# Antibody Fv mutations against phosphocarrier protein NPr

The target is the bacterial phosphocarrier protein NPr.

Target sequence: MTKCTLKIVNEKGLHARASAKLVEVVEAFDAQAEVAKDGMSASGDSIMGLLMLAASKGTFIDVETSGPDAEALAEALTALVADKFGEGA

Starting Fv, numbered sequentially along each chain: VH: EVKLVESGGGLVQPGGSLRLSCATSGFDFENFYMAWVRQPPGKALEWLAFIRTTIRSYTTDYSASVKGRFTISRDNSQSILYLQMNTLRAEDSATYYCARVNAVYYPMDYWGQGTLVTVSA VL: QVLMTQTPLSLPVSLGDQASISCRSSQSIDLSNPFNSFEWYLQKPGQSPKLLIYKASNRFSGVPDRFSGSGSGTDFTLKISRVEAEDLGVYYCFQNIDGQGTFGGGTKLEIK

Co-folded model of the target and the binder:
């Protein structure tokens, strides 16, 4: 079980493309992720669940990973968010 | 923008030491792996070393060609990557590149411009 | 040590040609394992290398769609559908299994 808090730094926040990219990364590992914001949570494999968190630039999401690859998944998600989901902005 | 700038290269005698630095900016340095890669003049690229983040306890890997002689390290507070090179040999002469490694699938996605090391008697 | 063999060593082309570069590894690379990697890099004359393809088939941000990567196991291919002058340089494949990376020997793409 690995926990981290990630700041959203891309212009569009956790919108459809960013959520889809997050799901893609989660599904690459033998692990699960739970993503939470403001008392709401979503599975890291649910694009619709992630969209409903409404995580905009400057806000924070809490990520908890579990399973055999939990640390590697937390590390990958941290890098993904820090790299603005590959969006340049 | 993501930027990496190597420094510390130069002329050194066999058996000598050098410390290379890679100054970084434009990304959260502490959240990315880092690598060193070298290229002897006119030859292929050679991966040298890899250093992970805090989540993986800064673990490292080295190629057999440099293990025991070179040490990769990082200063997250200054966003600087280092390569300490000891017991240098003529075959260590090369341009040395630092690279950012993304923890999503581990590509070396951004590279510096390189610094030249010449080991000559 | 995983040995990466690139062919051809030199690939002369005319602009607009299709180009194909092969990389063969001495052991199978299981890319369903997220900790294993396979990339293609381009080093243009006088420049540092730049990432083109990661995980064998994914284009990095900003890489034109005329570049495509394919392959699995021991055999990997980079294709350029219509070579442009900016594509000239040396192409390297790279693998990483368990933190031990190796490059191929390079393929020089150059004008006939």
């Amino acid at each position: 079980m690995t926990k981290c808090t990630l700041k959203i730094v891309n212009e569009k926040g956790l919108h459809a493309r960013a959520s889809a990219k997050l799901v893609e990364v989660v599904e690459a590992f033998d692990a699960q992720a739970e993503v939470a914001k403001d008392g709401m949570s979503a599975s890291g494999d649910s694009i619709m669940g992630l969209l409903m968190l409404a995580a905009s630039k400057g806000t924070f999401i809490d990520v908890e990973t579990s399973g055999p690859d939990a640390e590697a998944l937390a590390e990958a998600l941290t890098a993904l968010v820090a790299d603005k989901f590959g969006e340049g902005a | 923008e993501v930027k990496l700038v190597e420094s510390g290269g130069g002329l050194v005698q066999p058996g000598g030491s050098l410390r290379l630095s890679c100054a970084t900016s434009g990304f959260d340095f502490e959240n990315f792996y880092m690598a060193w890669v070298r290229q002897p003049p006119g030859k292929a690229l050679e991966w040298l070393a890899f250093i992970r983040t805090t989540i993986r306890s800064y673990t490292t890997d080295y190629s057999a060609s440099v293990k025991g002689r070179f040490t990769i390290s990082r200063d997250n507070s200054q966003s600087i990557l280092y390569l300490q090179m000891n017991t240098l040999r003529a075959e260590d002469s090369a341009t040395y590149y630092c690279a950012r490694v993304n923890a999503v699938y581990y590509p070396m996605d951004y590279w510096g411009q390189g610094t030249l090391v010449t080991v000559s008697a | 040590q995983v040995l990466m063999t690139q062919t051809p060593l030199s690939l002369p082309v005319s602009l607009g040609d299709q180009a194909s570069i092969s990389c063969r590894s001495s052991q199978s690379i299981d890319l369903s394992n997220p900790f294993n990697s396979f990339e293609w890099y381009l080093q243009k004359p006088g420049q540092s290398p730049k990432l083109l393809i990661y995980k064998a088939s994914n284009r990095f941000s900003g890489v034109p769609d005329r570049f495509s990567g394919s392959g699995s196991g021991t055999d990997f291919t980079l294709k350029i559908s219509r070579v442009e002058a900016e594509d000239l340089g040396v192409y390297y494949c790279f693998q990483n299994i368990d933190g031990q990376g190796t490059f191929g020997g390079g393929t020089k793409l150059e004008i006939k």

All structures and binding effects here, however plausible, are computed predictions rather than measurements.

## 1. Heavy-chain F32L and light-chain P34I

With heavy-chain F32L and light-chain P34I, the candidate scores far below the starting design. Originally, heavy-chain F32 lies against target A79, A82 and D83, while light-chain P34 rests on target A28 and F29. The candidate cannot be placed reliably, so its contacts are unknown. Losing either the aromatic surface or the rigid proline could be responsible. The starting design remains the running best.

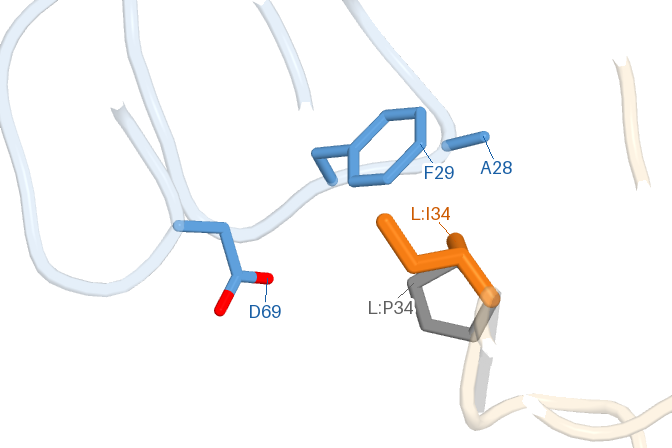
Light-chain P34I is overlaid on the earlier pose, with the old side chain in gray, the new one in orange and target A28, F29 and D69 in blue. Here and below, any dashes link polar atoms that lie close in one sampled model; the text follows the consensus of the predictions, so the two can differ.

## 2. Heavy-chain F32W and light-chain P34V

Heavy-chain F32W with light-chain P34V underperforms in silico and is dropped. Again, no dependable structure shows what replaces the original contacts. Tryptophan is aromatic but bulkier than phenylalanine, and valine lacks proline's backbone constraint, so either may disturb the fit.

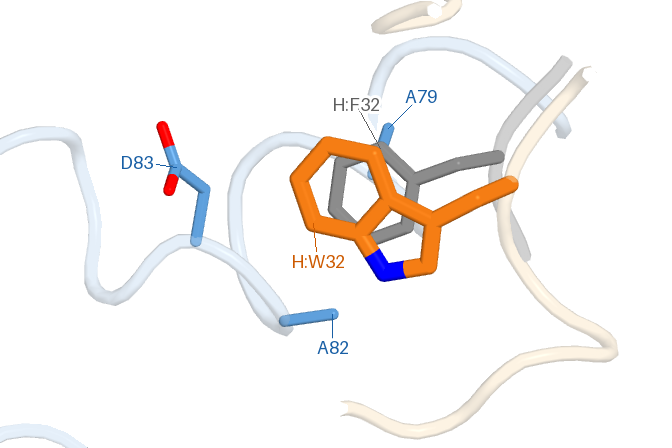
Heavy-chain F32W is shown beside target A79, A82 and D83.

## 3. Heavy-chain Y33W and R100Y

The candidate carrying heavy-chain Y33W and R100Y is predicted to bind far better and becomes the running best. Like the tyrosine before it, heavy-chain W33 presses against target E75 and hydrogen-bonds to it. Heavy-chain T53 gains a backbone hydrogen bond and packing with that glutamate, and heavy-chain R56 now reaches target E71.

Meanwhile, heavy-chain Y100 gives up the salt bridge to target D83 and only grazes it. A tighter fit around target E75 may outweigh that loss, although neither mutation is tested alone.

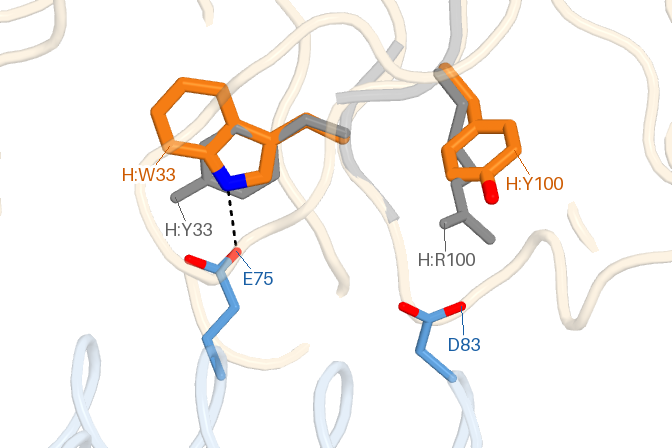
Heavy-chain Y33W and R100Y appear with target E75 and D83.

## 4. Heavy-chain R56D and Y100M

Predicted affinity is far lower with heavy-chain R56D and Y100M, and neither is kept. In the running best, heavy-chain R56 lies along target E71, A72 and E75, forming a salt bridge with the last, whereas heavy-chain Y100 hardly engages the target. The new pose is uncertain. An aspartate facing these glutamates would plausibly be repelled, but the methionine may also contribute.

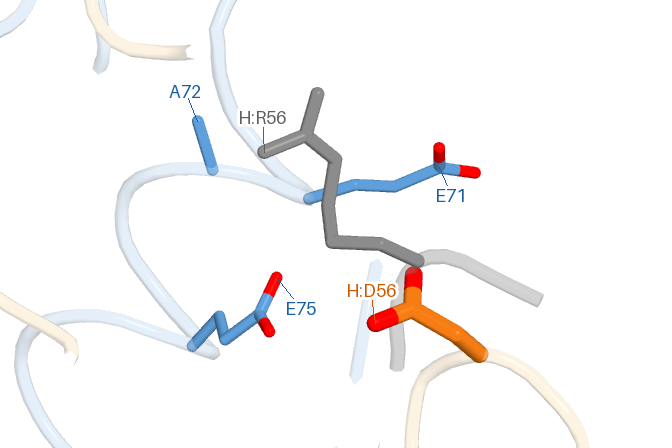
Heavy-chain R56D is drawn with target E71, A72 and E75.

## 5. Heavy-chain D28R

Heavy-chain D28R scores about level with the running best and is not carried forward. The aspartate only brushes target A82, whereas the arginine settles against it, as does heavy-chain N31. Extra contact here appears to add little, even with the charge reversed.

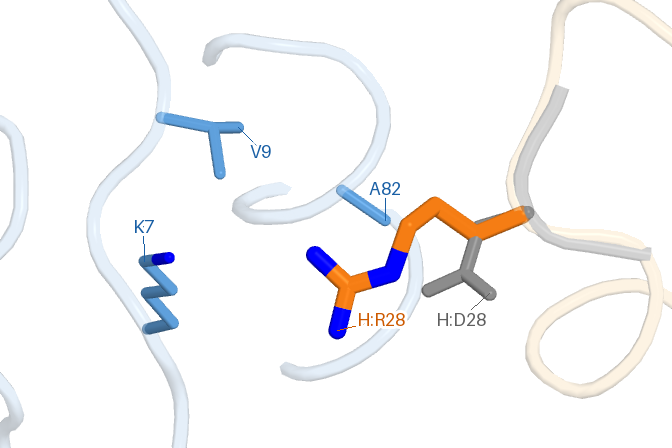
Heavy-chain D28R is shown with target K7, V9 and A82.

## 6. Heavy-chain I55P and V104G

Together, heavy-chain I55P and V104G underperform badly in silico, leaving the running best unchanged. Heavy-chain I55 normally covers target E71, A74 and E75, and heavy-chain V104 meets the nonpolar target residues A76 and L80. No trustworthy pose emerges for the candidate. Proline may distort CDR-H2, while glycine removes a hydrophobic side chain and may loosen CDR-H3.

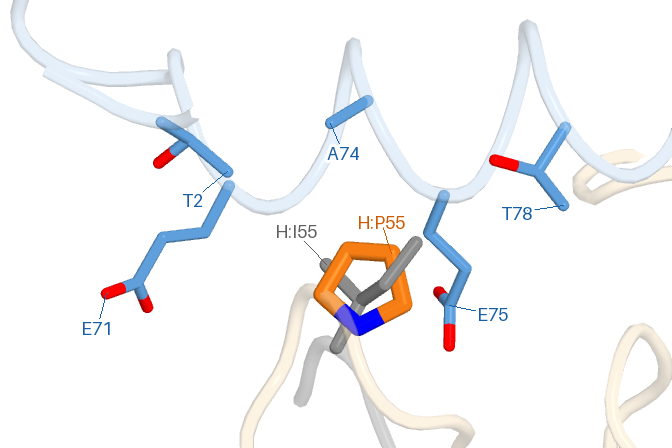
Heavy-chain I55P appears with target T2, E71, A74, E75 and T78.

## 7. Heavy-chain I55V and R56F

Heavy-chain I55V with R56F is predicted to bind far worse and is discarded. Both original residues contact target E71 and E75, but their replacements cannot be located with confidence. Valine has less reach, and phenylalanine cannot form a salt bridge. Both candidates lacking heavy-chain R56 fall sharply, which suggests that its charge matters, though each carries a second mutation.

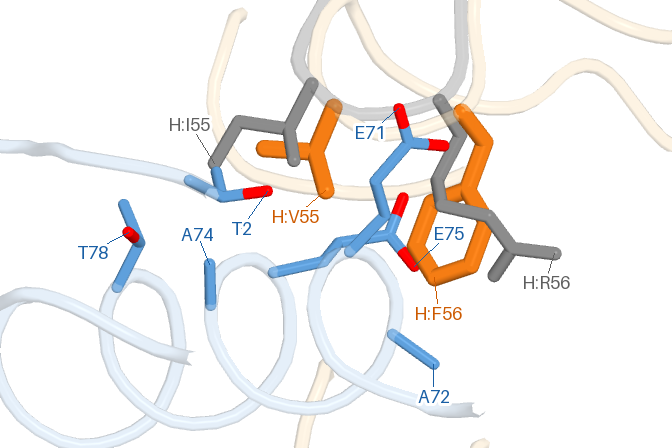
Heavy-chain I55V and R56F are overlaid on the earlier pose with target T2, E71, A72, A74, E75 and T78.

## 8. Heavy-chain N31Q and light-chain P34R

Combining heavy-chain N31Q with light-chain P34R gives much lower predicted affinity, so the running best stands. Heavy-chain Q31 keeps contact with target T78 and adds A82. Light-chain R34 still meets target F29 but loses A28. Heavy-chain D109 also no longer sits near the like-charged target D83, which should help, so the contacts explain the large drop poorly. Every replacement of light-chain P34 accompanies a decline, hinting that the proline shapes its loop.

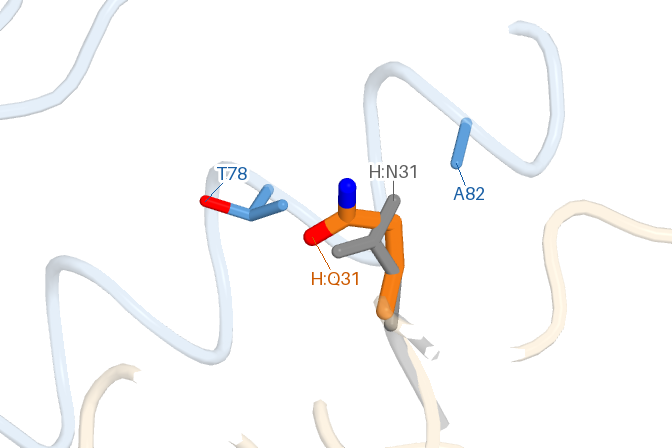
Heavy-chain N31Q is drawn beside target T78 and A82.

## 9. Heavy-chain Y100R and Y105N

With heavy-chain Y100R and Y105N, the candidate outperforms the running best in silico, and both mutations carry forward. The restored arginine turns a glancing contact with target D83 back into a salt bridge. Heavy-chain Y105 only skims target E24, and the asparagine replacing it has no persistent partner. Heavy-chain F32 loses contact with target A79. The recovered charge pair is a plausible source of the gain, but its effect cannot be separated from that of Y105N.

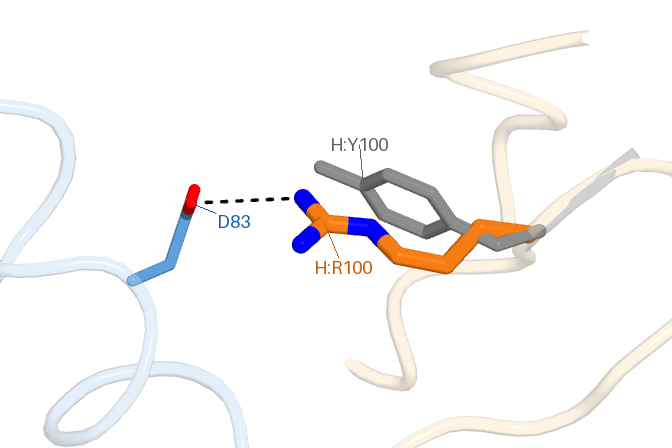
Heavy-chain Y100R is shown with target D83.

## 10. Heavy-chain F32I and N102G

The pair heavy-chain F32I and N102G scores far below the running best and is set aside. Beforehand, heavy-chain F32 rests on target A82, and heavy-chain N102 hydrogen-bonds to target D83. The candidate's placement is unresolved. Glycine cannot supply a side-chain hydrogen bond, and isoleucine lacks the flat ring, so either loss could matter.

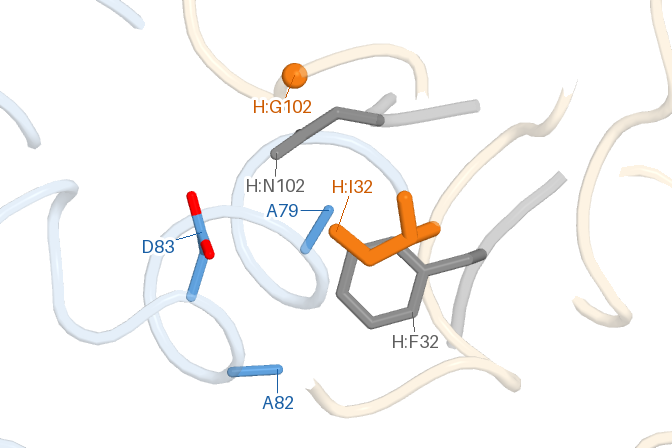
Heavy-chain F32I and N102G appear with target A79, A82 and D83.

## 11. Heavy-chain N31A

Predicted affinity is higher with heavy-chain N31A alone, making this the running best. Alanine keeps the asparagine's contact with target T78, and neighboring heavy-chain F32 regains target A79 and D83. The smaller side chain may let CDR-H1 settle closer to the helix, with no amide to strip of water.

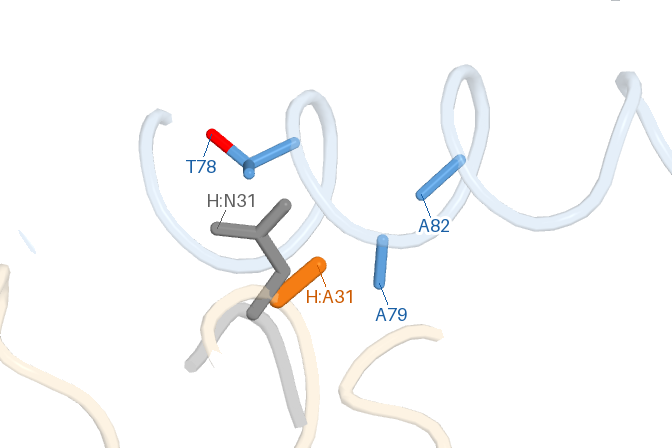
Heavy-chain N31A is drawn with target T78, A79 and A82.

## 12. Heavy-chain A103M

The heavy-chain A103M candidate is predicted to bind worse and is not kept. Alanine contacts target E75, while methionine extends to A76 and A79 as well. However, heavy-chain R56 loses target A72, and heavy-chain V104 loses target A76. The longer side chain seems to gain its contacts by displacing other interface residues.

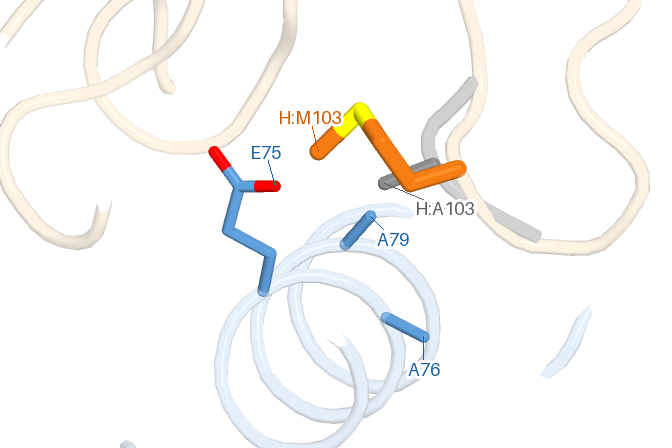
Heavy-chain A103M is shown beside target E75, A76 and A79.

## 13. Heavy-chain N102V and light-chain F35L

Heavy-chain N102V with light-chain F35L underperforms by a wide margin in silico, and both are dropped. The valine forfeits the hydrogen bond to target D83 and merely brushes A79. Light-chain F35 spans target F29, D69 and A72, whereas leucine retains only F29.

Heavy-chain I55 gains target T78, but heavy-chain A31 loses it, and heavy-chain F32 loses target A79 and D83. These scattered changes suggest a shifted interface, which either mutation could cause.

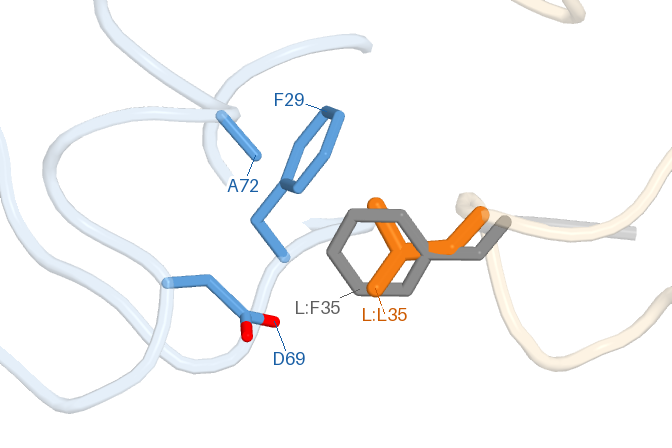
Light-chain F35L appears with target F29, D69 and A72.

## 14. Heavy-chain D28E and light-chain F35M

Heavy-chain D28E and light-chain F35M leave predicted affinity essentially unchanged, and the running best stays. Glutamate turns a faint contact with target A82 into packing, while methionine keeps target A72 but loses F29 and D69. Unless the mutations offset each other, the light-chain ring appears replaceable. That tentatively points to heavy-chain N102V as the costlier mutation in the previous candidate.

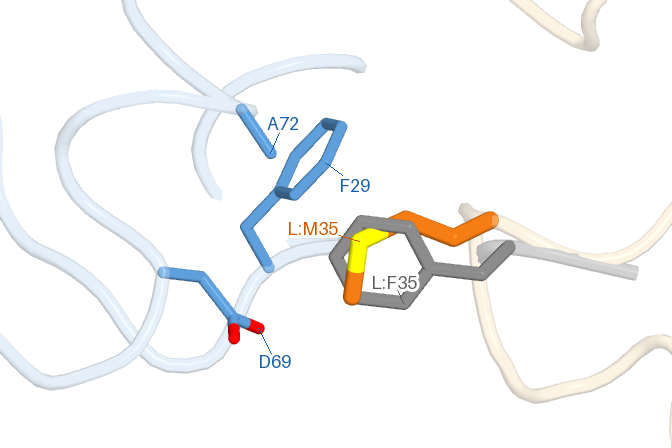
Light-chain F35M is drawn with target F29, D69 and A72.

## 15. Heavy-chain R52K

Heavy-chain R52K scores roughly on a par with the running best and is not adopted. Arginine and lysine are both positive, and each makes only marginal contact with target E75, which may explain the tolerance. Heavy-chain F32 loses contact with target D83 at no evident cost.

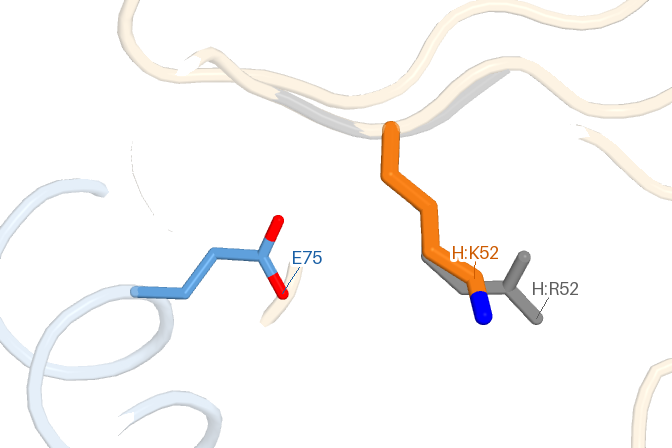
Heavy-chain R52K is shown beside target E75.

## The resulting design

Candidate 11 is the overall best and is predicted to bind far better than the starting design, with a confidently modelled interface. It carries heavy-chain N31A, Y33W and Y105N. Heavy-chain R100 is restored, and the light chain is unchanged.

Final sequence: VH: EVKLVESGGGLVQPGGSLRLSCATSGFDFEAFWMAWVRQPPGKALEWLAFIRTTIRSYTTDYSASVKGRFTISRDNSQSILYLQMNTLRAEDSATYYCARVNAVNYPMDYWGQGTLVTVSA VL: QVLMTQTPLSLPVSLGDQASISCRSSQSIDLSNPFNSFEWYLQKPGQSPKLLIYKASNRFSGVPDRFSGSGSGTDFTLKISRVEAEDLGVYYCFQNIDGQGTFGGGTKLEIK

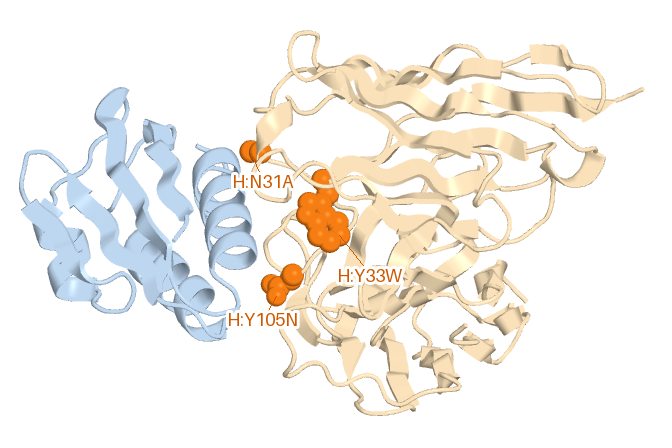
The whole final complex shows the target in pale blue and the binder in pale orange, with side chains that differ from the start as orange spheres.

## What NPr wants from a binder

The predictions favor positive charges and hydrogen-bonding partners for the acidic residues on this largely helical surface. Target E75 takes a salt bridge from heavy-chain R56 and hydrogen bonds from heavy-chain W33 and T53. Target D83 pairs similarly with heavy-chain R100 and N102.

Around these, the favored design places nonpolar side chains: heavy-chain F32 on target A79 and A82, heavy-chain I55 on target A74, heavy-chain V104 on target V25, A76 and L80, and light-chain P34 and F35 on target F29. Single mutations support small side chains at heavy-chain positions 31 and 103, while heavy-chain positions 28 and 52 appear to tolerate the replacements tried.

The predictions argue against bulk at heavy-chain position 103. On the less direct evidence of paired mutations, they also disfavor removing the charge of heavy-chain R56, the amide of heavy-chain N102 or the ring of light-chain P34, and reshaping heavy-chain F32, I55 or V104.